The target is the DNA base-flipping protein YbaZ from Pseudomonas.

Target sequence: MPERCKDSPADRTQESLQMRREAIFLVIAQVPEGCVITYGDVARLAGLGRAARLVGRTLGQLPEGTRLPWHRVIAAGGRISLPIGTVSGNEQRARLRAEGVRIHNDRVDIRRHGWPSGEQS

Starting nanobody, numbered sequentially along its chain: QVQLVESGGGLVQAGGSLRLSCAASGIISSFGFVAWYRQDPGKQRALVARILNNGNINYDDSVKGRFTISRDNAKNTVHLQMNSLKPEDTAVYYCNALDLSLISNYWGQGTQVTVSS

In silico complex, binder last:
Amino acid sequence: MPERCKDSPADRTQESLQMRREAIFLVIAQVPEGCVITYGDVARLAGLGRAARLVGRTLGQLPEGTRLPWHRVIAAGGRISLPIGTVSGNEQRARLRAEGVRIHNDRVDIRRHGWPSGEQS
Amino acid sequence: QVQLVESGGGLVQAGGSLRLSCAASGIISSFGFVAWYRQDPGKQRALVARILNNGNINYDDSVKGRFTISRDNAKNTVHLQMNSLKPEDTAVYYCNALDLSLISNYWGQGTQVTVSS
Repeated sequence: MPERCKDSPADRTQESLQMRREAIFLVIAQVPEGCVITYGDVARLAGLGRAARLVGRTLGQLPEGTRLPWHRVIAAGGRISLPIGTVSGNEQRARLRAEGVRIHNDRVDIRRHGWPSGEQS
Repeated sequence: QVQLVESGGGLVQAGGSLRLSCAASGIISSFGFVAWYRQDPGKQRALVARILNNGNINYDDSVKGRFTISRDNAKNTVHLQMNSLKPEDTAVYYCNALDLSLISNYWGQGTQVTVSS
């Protein structure tokens, strides 16, 4: 088989996507208990620039039973995007509250709970 | 189930070396990333070194050239070789690893590294 087929852009795209997913997972794994991060900040810390949509899609593909702390990832402005009344939305809110995260009007105060909190010193 | 156990910490004089080990128990055939973090009293954990599933490695600037992360897939272990240690390297060191089967990260209990002047 020609080597050109093995070196196609699709092959490099698949390897790059796998690396980006692990970078996303590594950032999320770092978020401490009681802290939150936005989709956009996950993307920036993972070295992906403005890729909040990729982070969201990646989290939407997590298997049932995952131990990754996806519940600590929230939308811009501190909003919890998963609806109240859904299994995952209720779980996220319950887990955040159990970790001491305040939720008021379905919003988390990022100034209080944001990670990394020391970036403004 | 995956459990991570750190070892190899202790007291060493400045300029010395330590080799931290992180062993995973249970059946692990699908490691993703592995990483070492440090935690100073009253601070959040900070990334020291990580290696991705494809072998891509990154170090914090403060340890480049002195620390080396490696993995041994046959033994399901991860190591952090710490050379030219300085007193400011004193911290609790934690390993963190991703199990790809459920995209689940695990933390070890931590091992103390103390570097005396």

All structures and binding effects described here are computed rather than measured.

## Design 1: position 100

The starting nanobody is the first incumbent, the design to beat. Its CDR3 residue Leu100 only grazes target Glu22. What does p.Leu100Arg do?

Prediction: The design is expected to bind worse and is dropped. Despite its complementary charge, arginine finds no steady partner, and binder contacts with target Met19 and Pro63 are lost elsewhere.

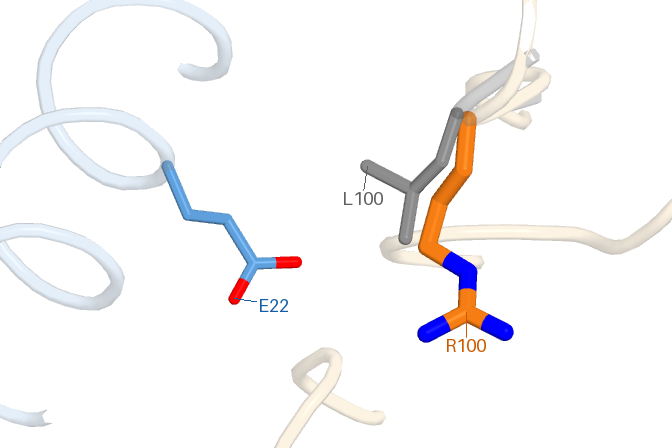
The p.Leu100Arg mutation beside target Glu22, with the old side chain gray, the new one orange and target residues blue. These views use one predicted model apiece and draw its polar contacts as dashes; some don't hold up in repeat predictions, and the text doesn't count them.

## Design 2: position 98

CDR3's Leu98 rests against Phe25 on a target helix. How does p.Leu98His fare?

Prediction: The modelled interaction gets much weaker, with no reliable binding arrangement, so leucine stays. Histidine is probably too polar for this hydrophobic surface.

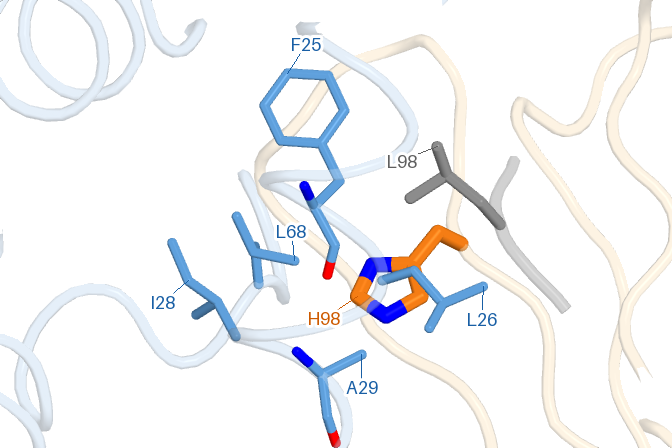
The p.Leu98His mutation overlaid on the incumbent's pose, near target Phe25, Leu26 and Ala29.

## Design 3: positions 52 and 103

CDR2's Leu52 touches target Met19. CDR3's Ile103 meets target Phe25, Leu62 and Pro63, and its backbone hydrogen-bonds to target Thr66. What follows from p.Leu52Val + p.Ile103Ser?

Prediction: The pair comes out far behind and cannot be placed confidently. Both mutations remove hydrophobic bulk, a plausible cause, though their effects cannot be separated.

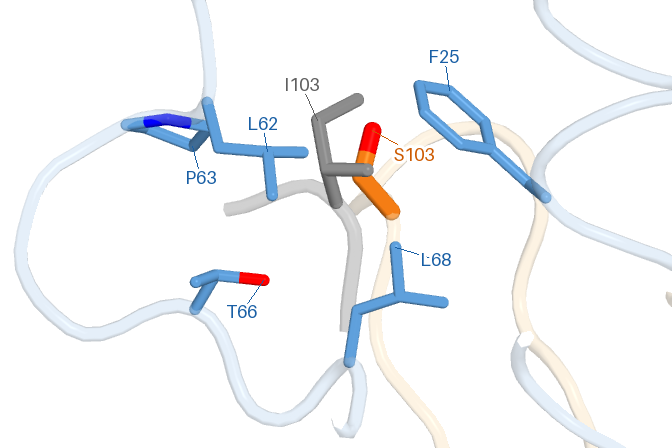
The p.Ile103Ser mutation among target Phe25, Leu62, Pro63 and Thr66.

## Design 4: position 102

CDR3's Leu102 lies against Pro63 in a target loop, with a backbone hydrogen bond to target Thr66. What happens with p.Leu102Tyr?

Prediction: Computed binding is much worse, and the incumbent stands. Tyrosine only brushes Pro63, the hydrogen bond goes, and other binder residues lose contacts with target Met19, Phe25 and Gln30. The bulky ring may unsettle the wider fit.

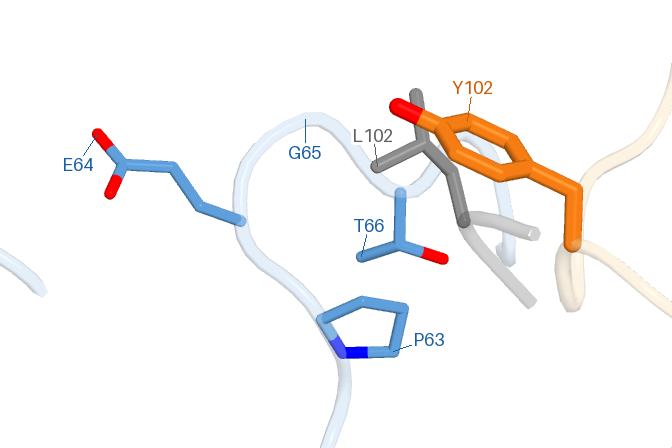
The p.Leu102Tyr mutation beside target Pro63 through Thr66.

## Design 5: positions 33 and 52

CDR1's Phe33 contacts target Phe25 and Leu26, while binder Leu52 meets target Met19. Does p.Phe33Trp + p.Leu52Ile help or hurt?

Prediction: The modelled interaction weakens sharply, its geometry becomes uncertain, and neither mutation is kept. The larger ring or isoleucine's branching near the backbone could disturb the fit.

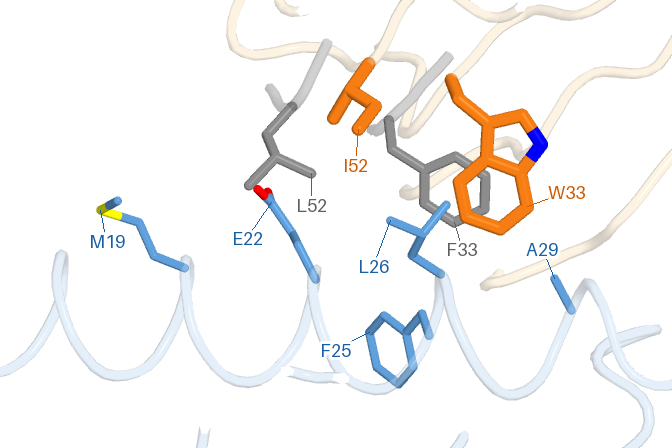
The p.Phe33Trp + p.Leu52Ile mutations near target Met19, Phe25 and Leu26.

## Design 6: position 102

Binder Leu102 still contacts target Pro63 and Thr66. What does a negative charge, p.Leu102Asp, do here?

Prediction: This design comes out ahead and becomes the incumbent. Aspartate only skims those residues, and the nanobody shifts. Binder Phe33 leaves target Phe25 for Ala29 and Gln30. Binder Arg50 trades target Leu26 for a hydrogen bond to Gln30, which binder Tyr37 no longer touches. Since tyrosine at 102 also loosened the local contacts, the gain may come from this repositioning.

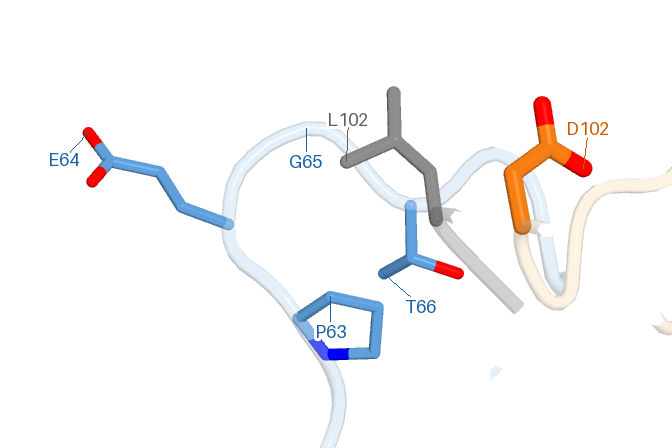
The p.Leu102Asp mutation beside target Pro63 through Thr66.

## Design 7: position 98

With Asp102 carried forward, binder Leu98 touches target Phe25, Leu26 and Ala29. How does p.Leu98Asn compare?

Prediction: It is expected to bind far worse, and no dependable placement emerges. Asparagine is close to leucine in size, so polarity is the likely problem, as with histidine.

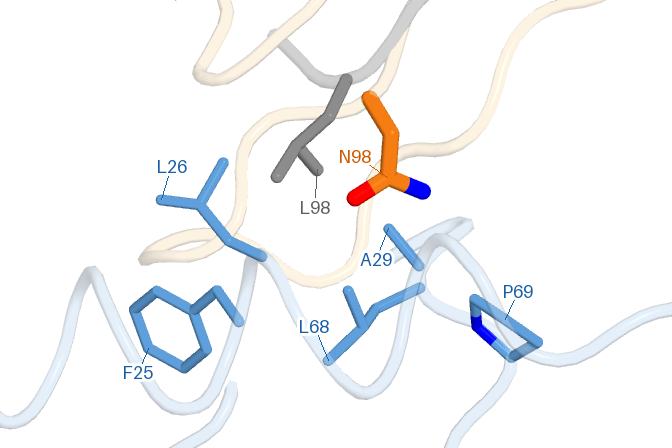
The p.Leu98Asn mutation overlaid on the incumbent's pose, near target Phe25, Leu26 and Ala29.

## Design 8: position 103

Binder Ile103 now nestles among target Phe25, Pro63 and Leu68, keeping its backbone bond to Thr66. What comes of p.Ile103Tyr?

Prediction: The design falls far behind, without a trustworthy pose, and isoleucine remains. A long ring with a polar tip may suit this hydrophobic site less than a compact aliphatic chain.

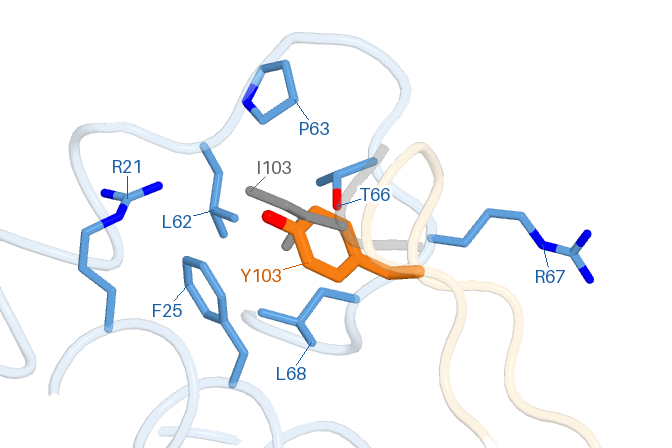
The p.Ile103Tyr mutation among target Phe25, Pro63 and Leu68.

## Design 9: positions 50 and 104

CDR2's Arg50 hydrogen-bonds to target Gln30. CDR3's Ser104 lies against target Arg67 and hydrogen-bonds to its backbone. What is the effect of p.Arg50Thr + p.Ser104Tyr?

Prediction: The modelled interaction gets much weaker, and the pair is discarded. In a shifted pose, Thr50 touches target Leu26, while Tyr104 lies along target Gly65 through Arg67 and hydrogen-bonds to the arginine. These gains apparently cannot offset binder positions 33 and 50 both losing Gln30, though neither mutation can be singled out.

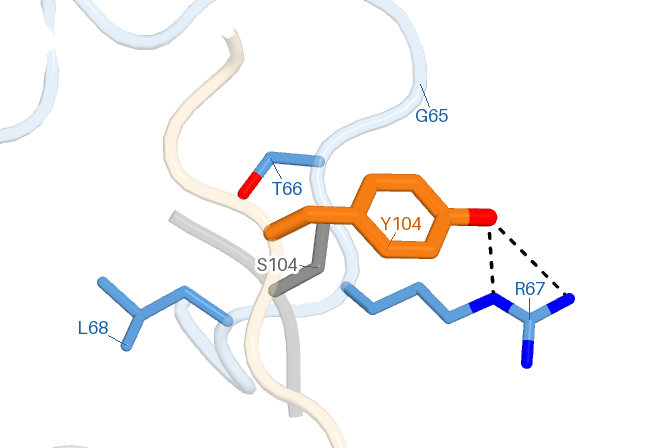
The p.Ser104Tyr mutation beside target Gly65 through Leu68.

## Design 10: position 104

The mutation p.Ser104Thr keeps the hydroxyl and adds a methyl group where binder Ser104 bonds to the backbone of target Arg67. How does it fare?

Prediction: Computed binding is far worse, with no convincing placement, so serine stays. There may be little room for a branch so near the target backbone.

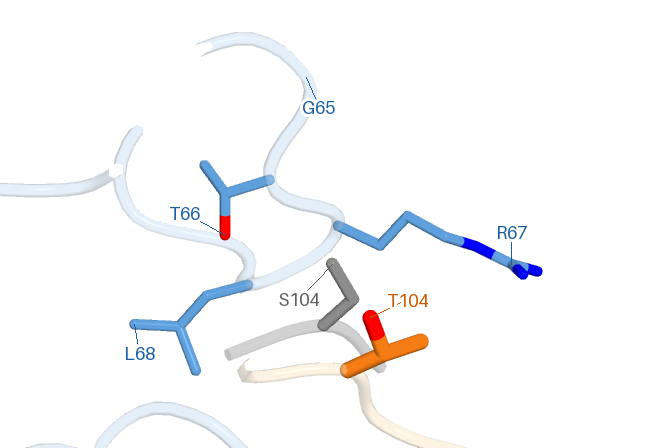
The p.Ser104Thr mutation beside target Gly65 through Leu68.

## Design 11: positions 103 and 104

Binder Ile103 touches target Phe25, Pro63 and Leu68, and its neighbour Ser104 holds target Arg67. What does p.Ile103Val + p.Ser104Asn do?

Prediction: It comes out far behind the incumbent, and its contacts are uncertain. Valine may underfill the hydrophobic site, asparagine may crowd the target loop, or both.

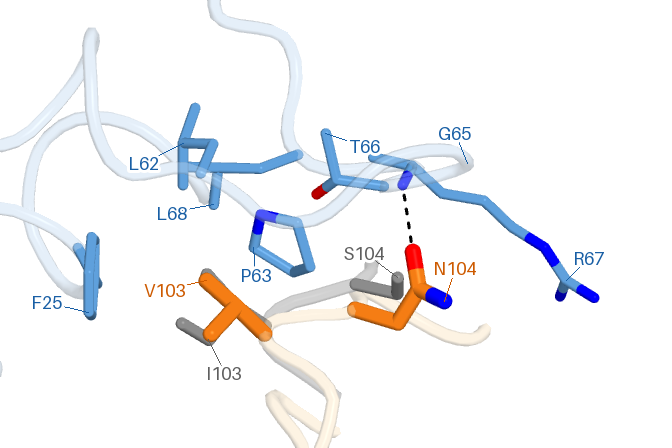
The p.Ile103Val + p.Ser104Asn mutations near target Phe25, Arg67 and Leu68.

## Design 12: positions 103 and 104

The same two binder residues still span target Phe25 and the loop around Arg67. What if both grow, through p.Ile103Tyr + p.Ser104Asn?

Prediction: Modelled binding is much weaker, again without a settled pose, and both mutations are dropped. Tyrosine alone was already costly, so this says little about asparagine.

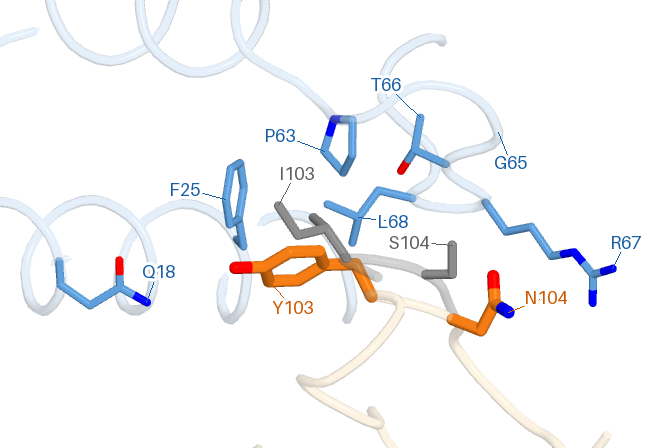
The p.Ile103Tyr + p.Ser104Asn mutations near target Phe25, Pro63 and Arg67.

## Design 13: positions 98 and 103

Binder Leu98 touches target Phe25, Leu26 and Ala29, while binder Ile103 touches target Phe25, Pro63 and Leu68. Where does p.Leu98Phe + p.Ile103Leu land?

Prediction: The pair is expected to bind better and joins Asp102 in the incumbent. Phe98 keeps leucine's contacts and also reaches target Leu68. Leu103 retains target Phe25 and Leu68, leaves Pro63, and moves its backbone hydrogen bond from Thr66 to the backbone of Leu68.

Binder Leu100 gains target Leu26, while target Arg67 loses its hydrogen bond with binder Ser104 and its packing with binder Tyr106. Fuller coverage of the hydrophobic patch probably outweighs those losses, though neither mutation can be credited alone.

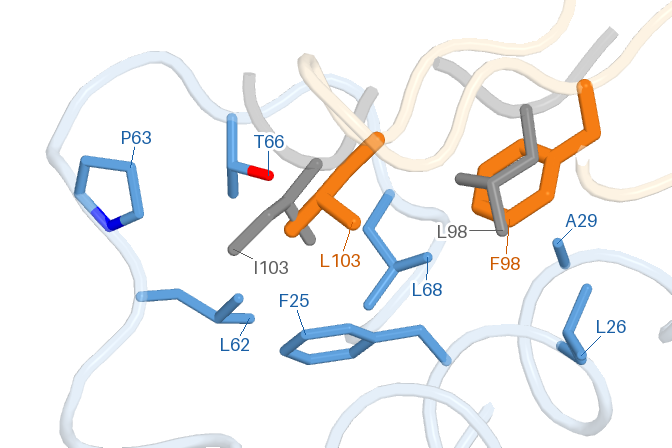
The p.Leu98Phe + p.Ile103Leu mutations among target Phe25, Leu26, Ala29 and Leu68.

## Design 14: positions 98 and 104

Binder Phe98 now covers target Phe25, Leu26, Ala29 and Leu68, and binder Ser104 leans on target Arg67. What happens with p.Phe98Leu + p.Ser104Asn?

Prediction: The design drops far behind and has no reliable pose, so the incumbent holds. Losing the ring may matter, but every replacement of Ser104 so far has also accompanied a large predicted loss.

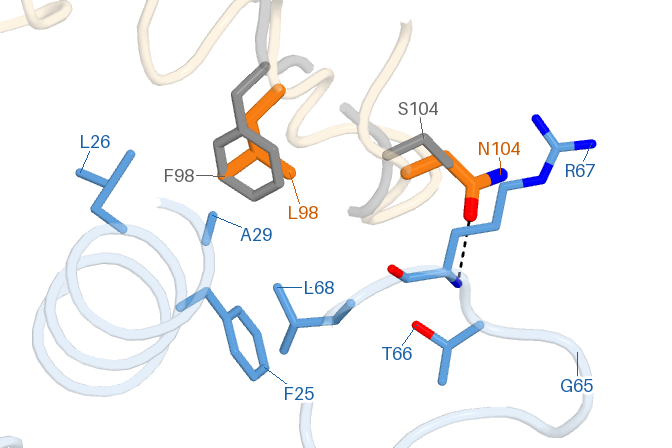
The p.Phe98Leu + p.Ser104Asn mutations near target Phe25, Arg67 and Leu68.

## Design 15: position 106

CDR3's Tyr106 makes only glancing contact with target Arg67. What does removing its hydroxyl with p.Tyr106Phe do?

Prediction: The modelled interaction gets weaker, and tyrosine is retained. Phenylalanine touches Arg67 just as lightly, so the contacts do not explain the difference.

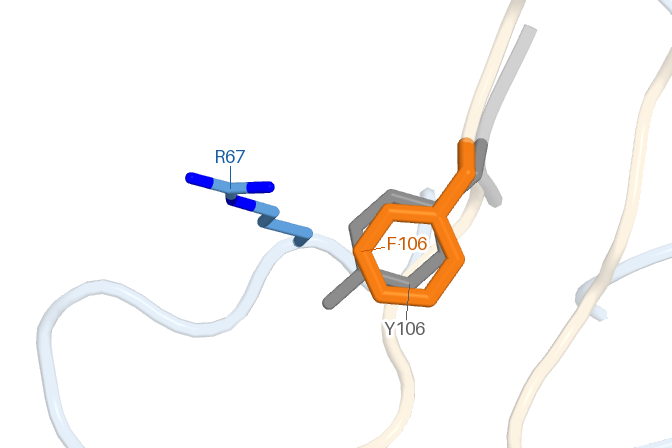
The p.Tyr106Phe mutation beside target Arg67.

## Design 16: positions 103 and 105

Binder Leu103 contacts target Phe25 and Leu68, and CDR3's Asn105 hydrogen-bonds to the backbone of target Ala29. How does p.Leu103Tyr + p.Asn105Met compare?

Prediction: It is expected to bind worse and is set aside. Tyr103 keeps target Phe25 and hydrogen-bonds to target Gln18 and Thr66, but loses Leu68. Met105 touches Ala29 without a hydrogen bond. Giving up the bonds to the Leu68 and Ala29 backbones may cost more than the new contacts return.

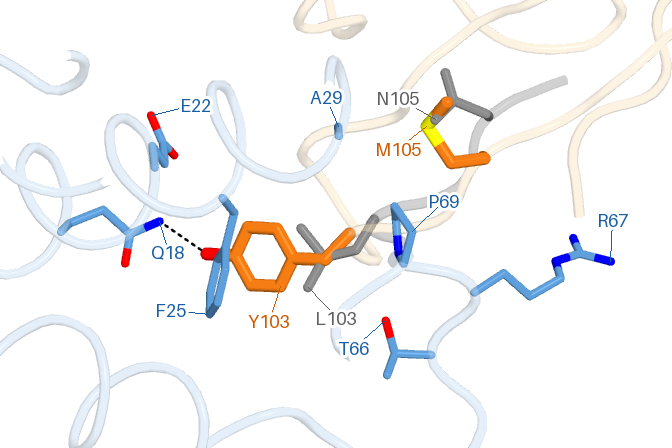
The p.Leu103Tyr + p.Asn105Met mutations near target Gln18, Phe25, Ala29 and Thr66.

## Design 17: positions 50 and 106

Binder Arg50 hydrogen-bonds to target Gln30, while binder Tyr106 grazes target Arg67. What results from p.Arg50Lys + p.Tyr106Trp?

Prediction: The pair comes out far behind. Lys50 preserves the bond and Trp106 settles against Arg67, but binder Leu103 loses its packing with target Leu68. That may contribute, although the contacts hardly explain so large a drop.

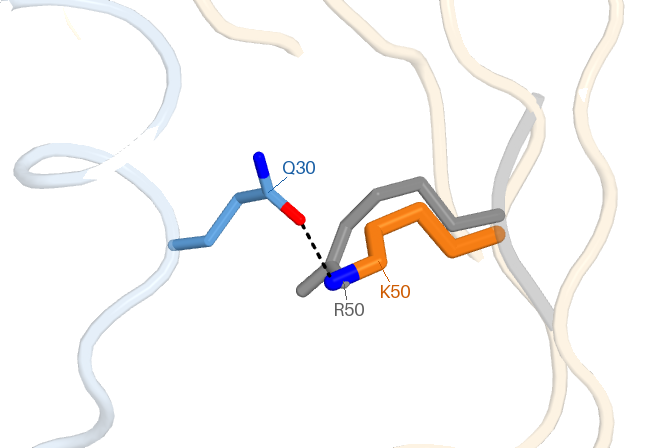
The p.Arg50Lys mutation beside target Gln30.

## What this target wants from a binder

The best overall is design 13, carrying p.Leu98Phe + p.Leu102Asp + p.Ile103Leu. It is predicted to bind far better than the starting nanobody, through a confidently modelled interface.

Final sequence: QVQLVESGGGLVQAGGSLRLSCAASGIISSFGFVAWYRQDPGKQRALVARILNNGNINYDDSVKGRFTISRDNAKNTVHLQMNSLKPEDTAVYYCNAFDLSDLSNYWGQGTQVTVSS

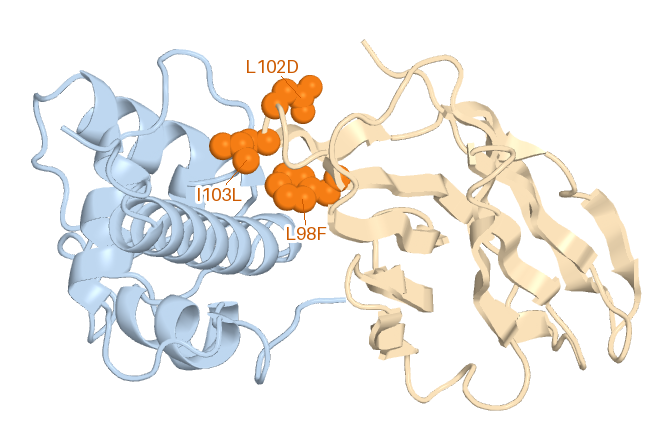
The whole final complex, with the target pale blue, the binder pale orange and side chains that differ from the start as orange spheres.

The predictions favor a hydrophobic CDR3 core over target Phe25, Leu26, Ala29 and Leu68. Phenylalanine at binder position 98 together with leucine at 103 serves best among the combinations tried, supported by Leu100 against target Glu22 and Leu26.

Around that core, they favor keeping binder Phe33 against target Ala29 and Gln30, binder Arg50 and Asn105 hydrogen-bonded to target Gln30 and the Ala29 backbone respectively, and a small serine at 104 beside target Arg67. Aspartate at binder position 102 and tyrosine at 106 are preferred despite little direct contact.

They disfavor polar residues at binder position 98, arginine at 100, tyrosine at 102 or 103, and larger side chains at 104, where only threonine is tested alone. The preferences at 33, 50 and 105 are less certain because they rest on paired mutations.